The site on this AraC family transcriptional regulator from Burkholderiaceae posed a mixed chemical problem: a binder had to cover aromatic and aliphatic side chains while accommodating the glutamines and aspartate beside them. The starting design was a helical minibinder of 94 residues. All structures and binding outcomes described here were computed, not measured.

Target sequence: MPSGWLALAADARLGPSVQAVLQAPEKPWTVESLGDTSAMSRATYARHFRERAGMSVGAFVAQIRMMHACALLQDTQRGQAEIGQAVGYQSEAAFGKAFRAVLGTTPGRWRRAQRES

Starting binder sequence: SNIKNLLIELQLLIYRLFLLALKPKEGDDEDVEEIFKSSLERIKKRVKKYLKENGASEEEKEEAEEIFKKYEKEAKEHVKYVKEKIEKRKKKKK

The predicted pose of the binder on its target:
């Protein structure tokens, strides 16, 4: 579970890049572009991130994208395809796969479960 | 699982707290702690209701309680962080 977001955001070297992802998860972040925001080489950034976060950069970005998707599912009437595009996925299929991998269910089921509560 | 759903909702609450710190509106920072507490209480009620309605075992109830304790502690740290970021931002504007 991502209990370490606070520690990552407060990290002297990772903080700027973590905050950048939180602010705009839909952008096509790469280890290279995030390393640039933290003044690190690609290899140094990937290693430091893995050590501090316990997950890959890609897994972290996907997690934040899914949290943003959940907020959109709760706050709007937008469909799956629109939300997937808004959080940075190139297709509804890619979004659905990522959502199930992170959330364990489909966007539609997740949305319904929130309304029933 | 039901515990997985609980963790996801707590994670979403933490994410929304980070958004308040990063994308502020003037009214959004009035009472971050109260917003957190009310949201957490709502999540607790929903999970307790679900566990009762589905006949959760004593082991499942204990697991849920341990998870609530862990995440409530972490979320309080996030609230503190968010409040510090908001205060820092206000000082920069002045």
């Amino acid at each position: 579970m991502p209990s370490g977001w606070l520690a990552l955001a407060a990290d002297a070297r990772l903080g700027p890049s973590v905050q950048a992802v939180l602010q705009a998860p839909e952008k096509p972040w790469t280890v290279e572009s995030l390393g640039d925001t933290s003044a690190m080489s690609r290899a140094t950034y990937a290693r430091h991130f893995r050590e501090r976060a316990g997950m890959s950069v890609g897994a972290f970005v996907a997690q934040i994208r899914m949290m943003h998707a959940c907020a959109l599912l709760q706050d709007t009437q937008r469909g799956q395809a629109e939300i997937g595009q808004a959080v940075g996925y190139q297709s509804e299929a890619a979004f659905g796969k990522a959502f199930r991998a992170v959330l364990g269910t489909t966007p539609g089921r997740w949305r319904r479960a929130q309304r029933e509560s | 699982s039901n515990i997985k759903n609980l963790l996801i909702e707590l994670q979403l609450l933490i994410y929304r707290l980070f958004l308040l710190a990063l994308k502020p509106k003037e009214g959004d920072d009035e009472d971050v702690e109260e917003i957190f507490k009310s949201s957490l209480e709502r999540i607790k009620k929903r999970v307790k209701k679900y566990l009762k309605e589905n006949g959760a075992s004593e082991e499942e109830k204990e697991e849920a309680e341990e998870i609530f304790k862990k995440y409530e502690k972490e979320a309080k740290e996030h609230v503190k962080y968010v409040k510090e970021k908001i205060e820092k931002r206000k000082k920069k504007k002045k």

Each trial was compared with the parent, the best design up to that point. Changes always refer to the binder.

## Trial 1: position 78

H to M at position 78 was a probable improvement in binding. Both side chains, in helix 4, rested against target L6, and flexible, nonpolar methionine may have suited that leucine better than a polar ring. Binder Q11 and I14 lost contact with target P2 and W5, respectively, but the variant became the parent.

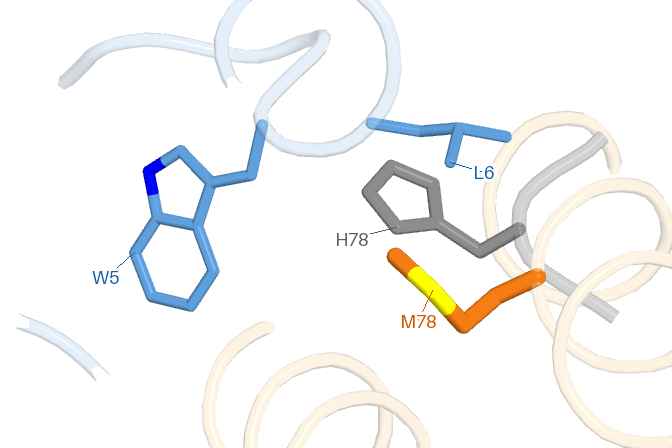
H to M at position 78 beside target W5 and L6, with the old side chain gray, the new one orange and target residues blue. Throughout, dashed lines are the polar contacts of just the one model drawn; the text follows the consensus of the predictions, so the two can differ.

## Trial 2: positions 9, 18 and 74

With E to Y at position 9, F to L at 18 and E to R at 74, predicted binding went down. Binder Y9 gained contact with target W110 and hydrogen-bonded to Q114, but binder L18 reached only target L22, and R74 lost the glutamate's hydrogen bonds to the backbone of target G4 and W5. No single change could be blamed.

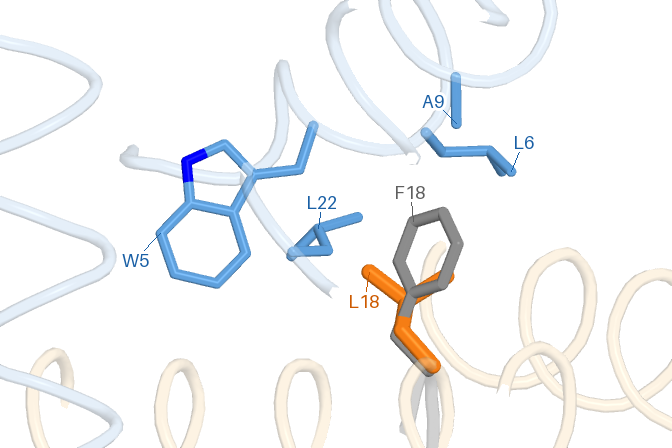
F to L at position 18, with target W5, L6, A9 and L22.

## Trial 3: position 70

Our model suggested that K to H at position 70 did not affect recognition of the target. The helix 4 lysine had grazed target S3, while histidine lay against target M1, apparently an exchange of little value. The parent stayed.

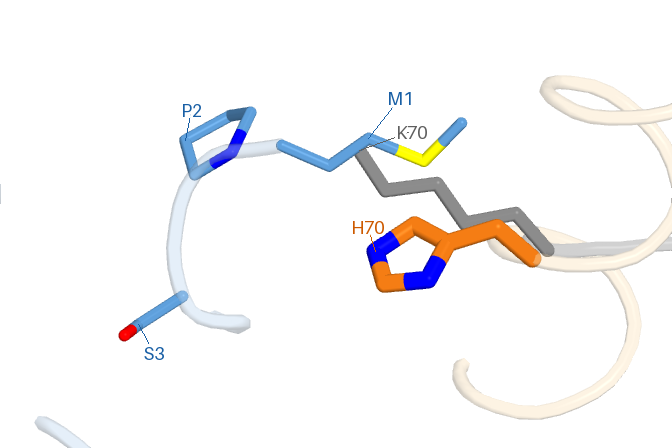
K to H at position 70, with target M1, P2 and S3.

## Trial 4: position 9

When E to N at position 9 was introduced, the modelled complex was no different in strength. Glutamate in helix 1 had only brushed target Q114, and asparagine did the same with Q74 and Q114, so the charge seemed dispensable. The change was not kept.

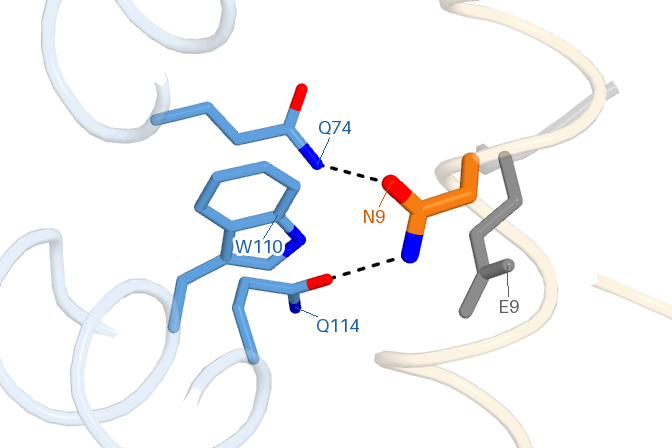
E to N at position 9, with target Q74, W110 and Q114.

## Trial 5: positions 7, 16 and 74

The variant with L to R at position 7, R to Y at 16 and E to I at 74 was predicted to bind far more weakly than the parent. It could not be placed reliably on the target. Binder R16 had formed a salt bridge with target D75 and a hydrogen bond with Q74, and tyrosine lacks the charge for that bridge. However, binder L7's contact with target M1 and E74's hydrogen bonds to the target backbone were also at stake.

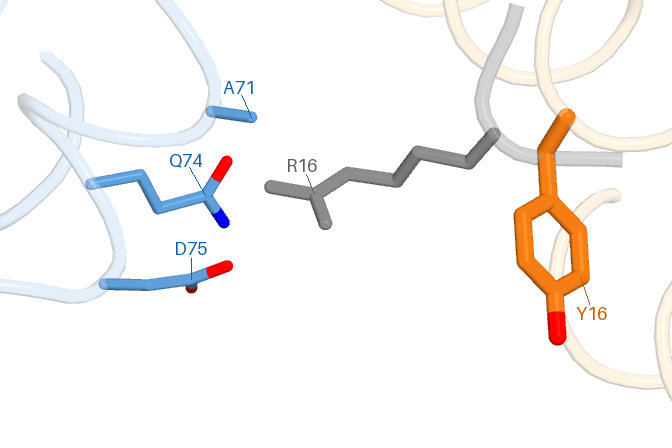
R to Y at position 16, with target A71, Q74 and D75.

## Trial 6: position 18

F to A at position 18 was a probable wash for binding. The helix 1 phenylalanine had covered target W5, A9 and L22. Alanine reached only W5, which binder I14 now touched too. The large ring apparently offered little net benefit, and the parent was retained.

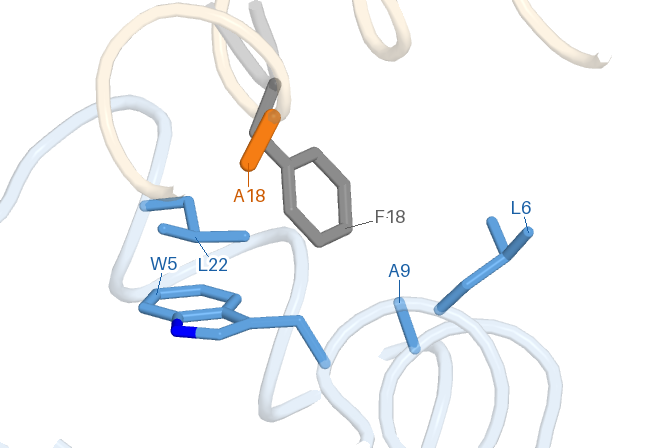
F to A at position 18, with target W5, L6, A9 and L22.

## Trial 7: positions 12, 15 and 46

With L to F at position 12, Y to I at 15 and R to Y at 46, predicted binding fell steeply. No trustworthy arrangement of the complex emerged. Binder L12 had nestled among target M67, C70, A71 and W110, where a ring might not fit. Binder Y15 had spanned target W5, L22, M67 and H68, with a hydrogen bond to H68 that isoleucine cannot make. Binder R46 had hydrogen-bonded to target S117. Any of these changes could have contributed.

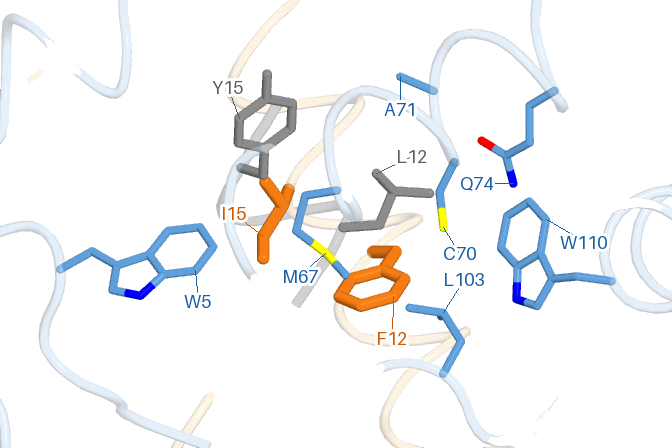
L to F at position 12 and Y to I at 15, laid onto the parent's pose, with target residues including W5, M67, C70 and W110.

## Trial 8: position 18

Our model suggested that F to L at position 18, made alone, enhanced recognition of the target. Leucine gave up target A9 but kept W5 and L22. Binder I14 and L19 gained contact with those same residues, respectively, and binder K4 hydrogen-bonded to the backbone of target G104. A medium-sized side chain may have let the helix settle while covering more than alanine had. This became the parent.

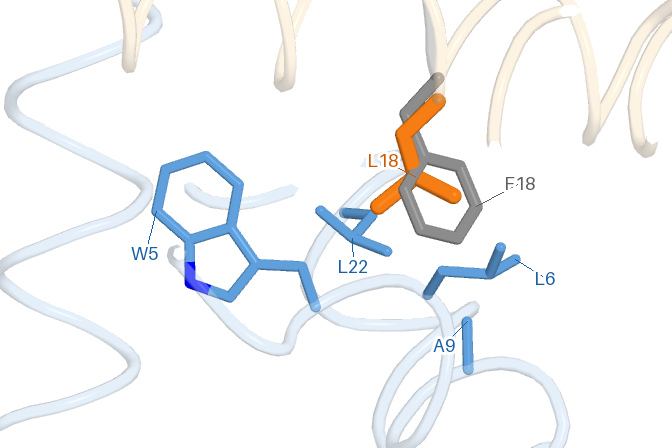
F to L at position 18, with target W5, L6, A9 and L22.

## Trial 9: position 5

When N to D at position 5 was introduced, the complex was predicted to be about as tight. Asparagine, early in helix 1, had skimmed target W110 and A113, and aspartate added only a glancing contact with T105. The new charge found no partner and was not carried forward.

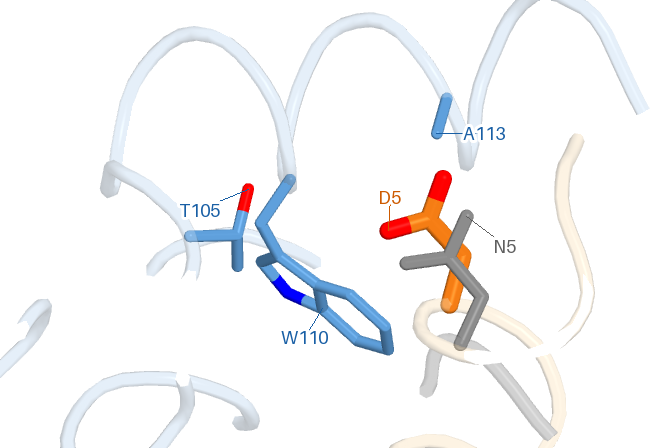
N to D at position 5, with target T105, W110 and A113.

## Trial 10: positions 7, 18 and 70

Against the parent, L to P at position 7, L to Q at 18 and K to R at 70 gave far weaker predicted binding. Binder Q18 lost target W5, and R70 traded contact with target P2 for a brush with S3. Neither residue at position 7 held a steady contact, but proline may have disrupted helix 1. A polar amide on a nonpolar patch was another possible cost.

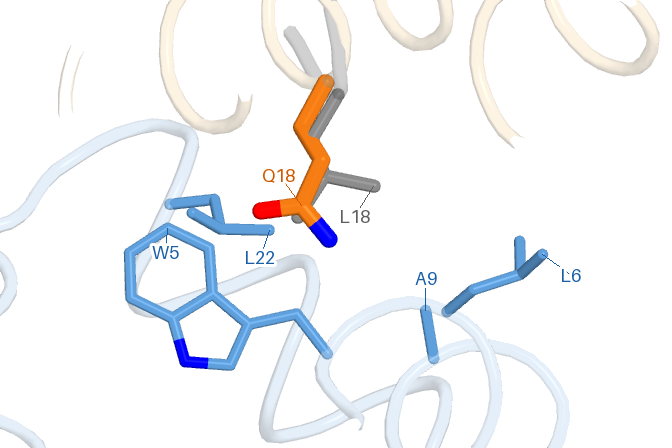
L to Q at position 18, with target W5, L6, A9 and L22.

## Trial 11: position 19

L to F at position 19 was a probable impairment of binding. The helix 1 leucine had sat against target L22, which phenylalanine hardly reached. Binder L12 also lost target A71 as contacts shifted elsewhere, suggesting that the ring unsettled the fit. Leucine stayed.

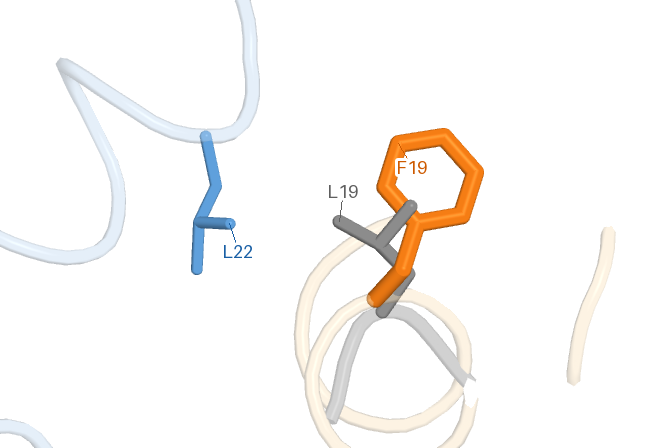
L to F at position 19, with target L22.

## Trial 12: position 8

With I to Y at position 8, predicted binding went down. Isoleucine in helix 1 had lain against target L103 and W110. Tyrosine kept L103, reached M1 and V102 and hydrogen-bonded to the V102 backbone, but left W110. A compact nonpolar fit seemed worth more than these additions, and the change was dropped.

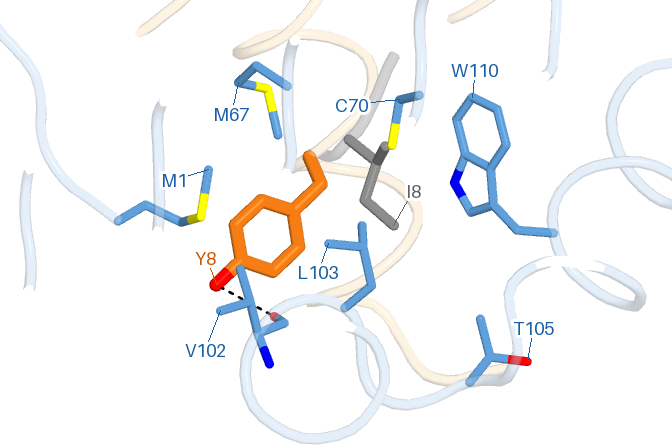
I to Y at position 8, with target residues including M1, V102, L103 and W110.

## Trial 13: positions 4, 14 and 22

Our model suggested that K to L at position 4, I to S at 14 and L to F at 22 together enhanced recognition of the target. Binder L4 stayed against target G104 without lysine's hydrogen bond, and S14 still touched target W5. Binder F22 kept target Q19 and L22, added A9, and made a hydrogen bond from its backbone to Q23. Broader coverage by the ring may have helped, but no change was isolated. All three helix 1 changes entered the new parent.

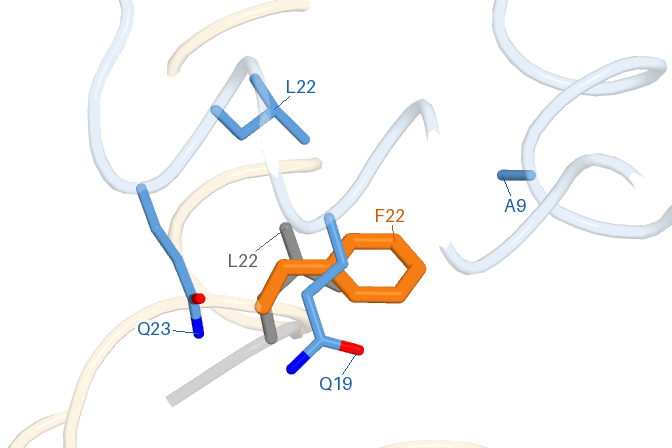
L to F at position 22, with target A9, Q19, L22 and Q23.

## Trial 14: positions 8, 11 and 93

When I to T at position 8, Q to N at 11 and K to N at 93 were introduced, the modelled complex was weaker. Binder T8 still met target L103 and W110, though with less nonpolar surface. The shorter N11 kept target M67 but lost W5, while position 93 had no lasting contact either way. Reduced burial was a plausible cause, and the parent stayed.

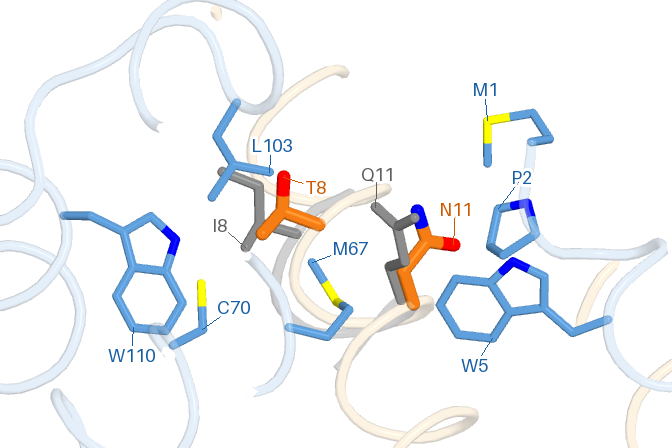
I to T at position 8 and Q to N at 11, with target residues including W5, M67, L103 and W110.

## Trial 15: position 9

The E to N variant at position 9 and the current parent were predicted to bind about equally. Both side chains touched target W110, and the hydrogen bond moved from target Q74 to Q114, apparently an even trade. Glutamate remained.

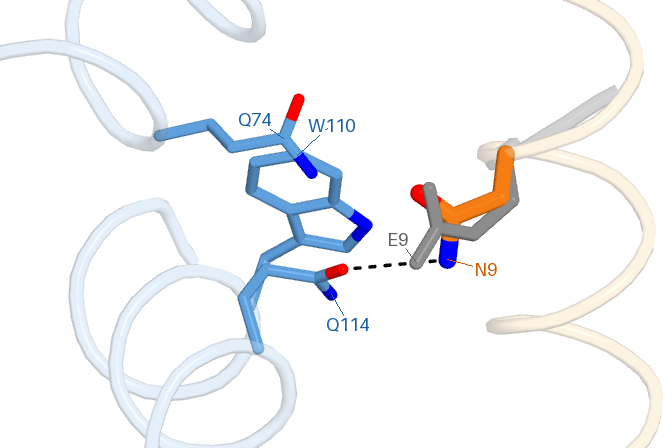
E to N at position 9, with target Q74, W110 and Q114.

## Trial 16: position 45

K to R at position 45 was a probable wash for binding. This helix 3 swap preserved the charge, and neither residue engaged the target consistently. It was not kept.

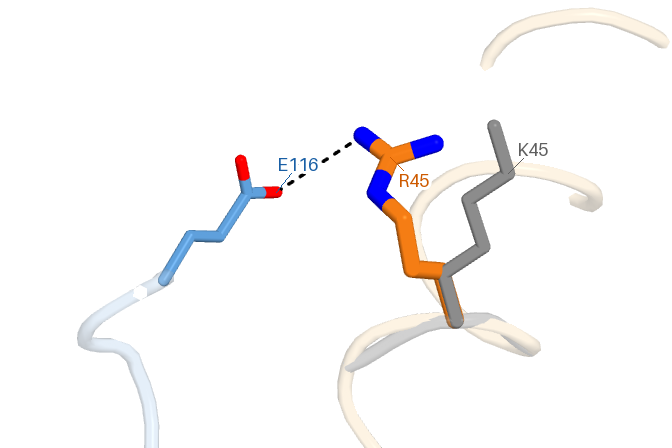
K to R at position 45, with target E116.

## Trial 17: position 18

With L to F at position 18, predicted binding went down. The restored ring added target L6 to leucine's contact with W5, while binder E9 lost its hydrogen bond to target Q74. As in trial 8, leucine seemed the better size, and it stayed.

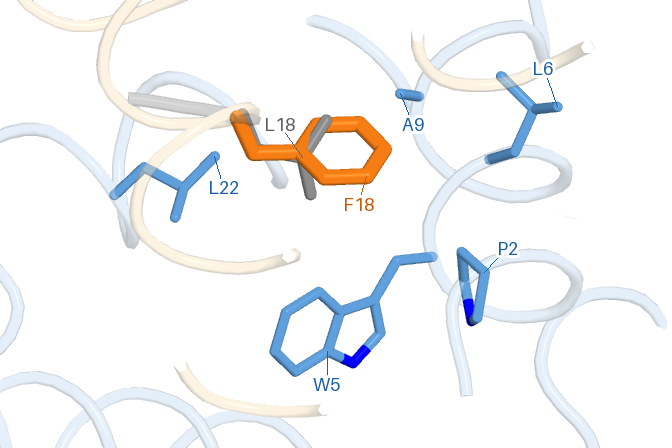
L to F at position 18, with target P2, W5, L6, A9 and L22.

## Trial 18: positions 9, 11 and 74

Our model suggested that E to N at position 9, Q to N at 11 and E to Q at 74 left recognition essentially unchanged. Binder N9 again hydrogen-bonded to target Q114 instead of Q74, N11 lost target W5, and position 74 still only grazed target M1. The parent stood. Tolerance of N11 here pointed toward threonine at position 8 as the cost in trial 14, without proving it.

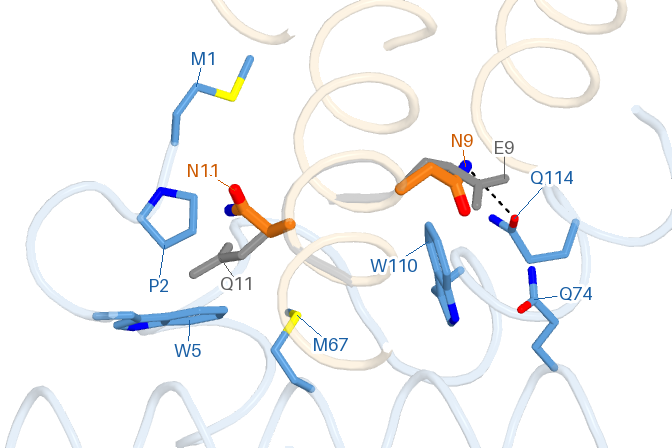
Q to N at position 11 and E to N at 9, with target residues including W5, M67, Q74, W110 and Q114.

## What the predictions favored

The best design came from trial 13 and carried L4, S14, L18, F22 and M78. It was predicted to bind far better than the start, with a confidently modelled interface.

Final binder sequence: SNILNLLIELQLLSYRLLLLAFKPKEGDDEDVEEIFKSSLERIKKRVKKYLKENGASEEEKEEAEEIFKKYEKEAKEMVKYVKEKIEKRKKKKK

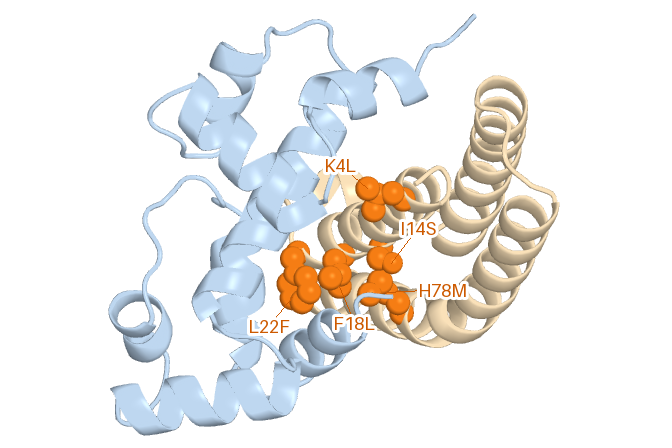
The final complex, with the target pale blue, the binder pale orange and side chains that differ from the start as orange spheres.

Helix 1 carried most of the interface. The predictions favored compact nonpolar binder residues: I8 against target L103 and W110, L18 against target W5, and L19 against target L22. They also supported keeping binder L12 beside target M67 and C70, aromatic Y15 across target W5 and H68, and positive R16 opposite target D75, although these were changed only in combinations. Binder F22 near target A9 likewise had only joint support. In helix 4, methionine was preferred to histidine at position 78, facing target L6.

Binder positions 5, 9, 45 and 70 tolerated the polar swaps tried singly. The predictions argued against aromatic rings at positions 8, 18 and 19, even where they added contacts, and less directly against proline within helix 1 or polar side chains at positions 8 and 18.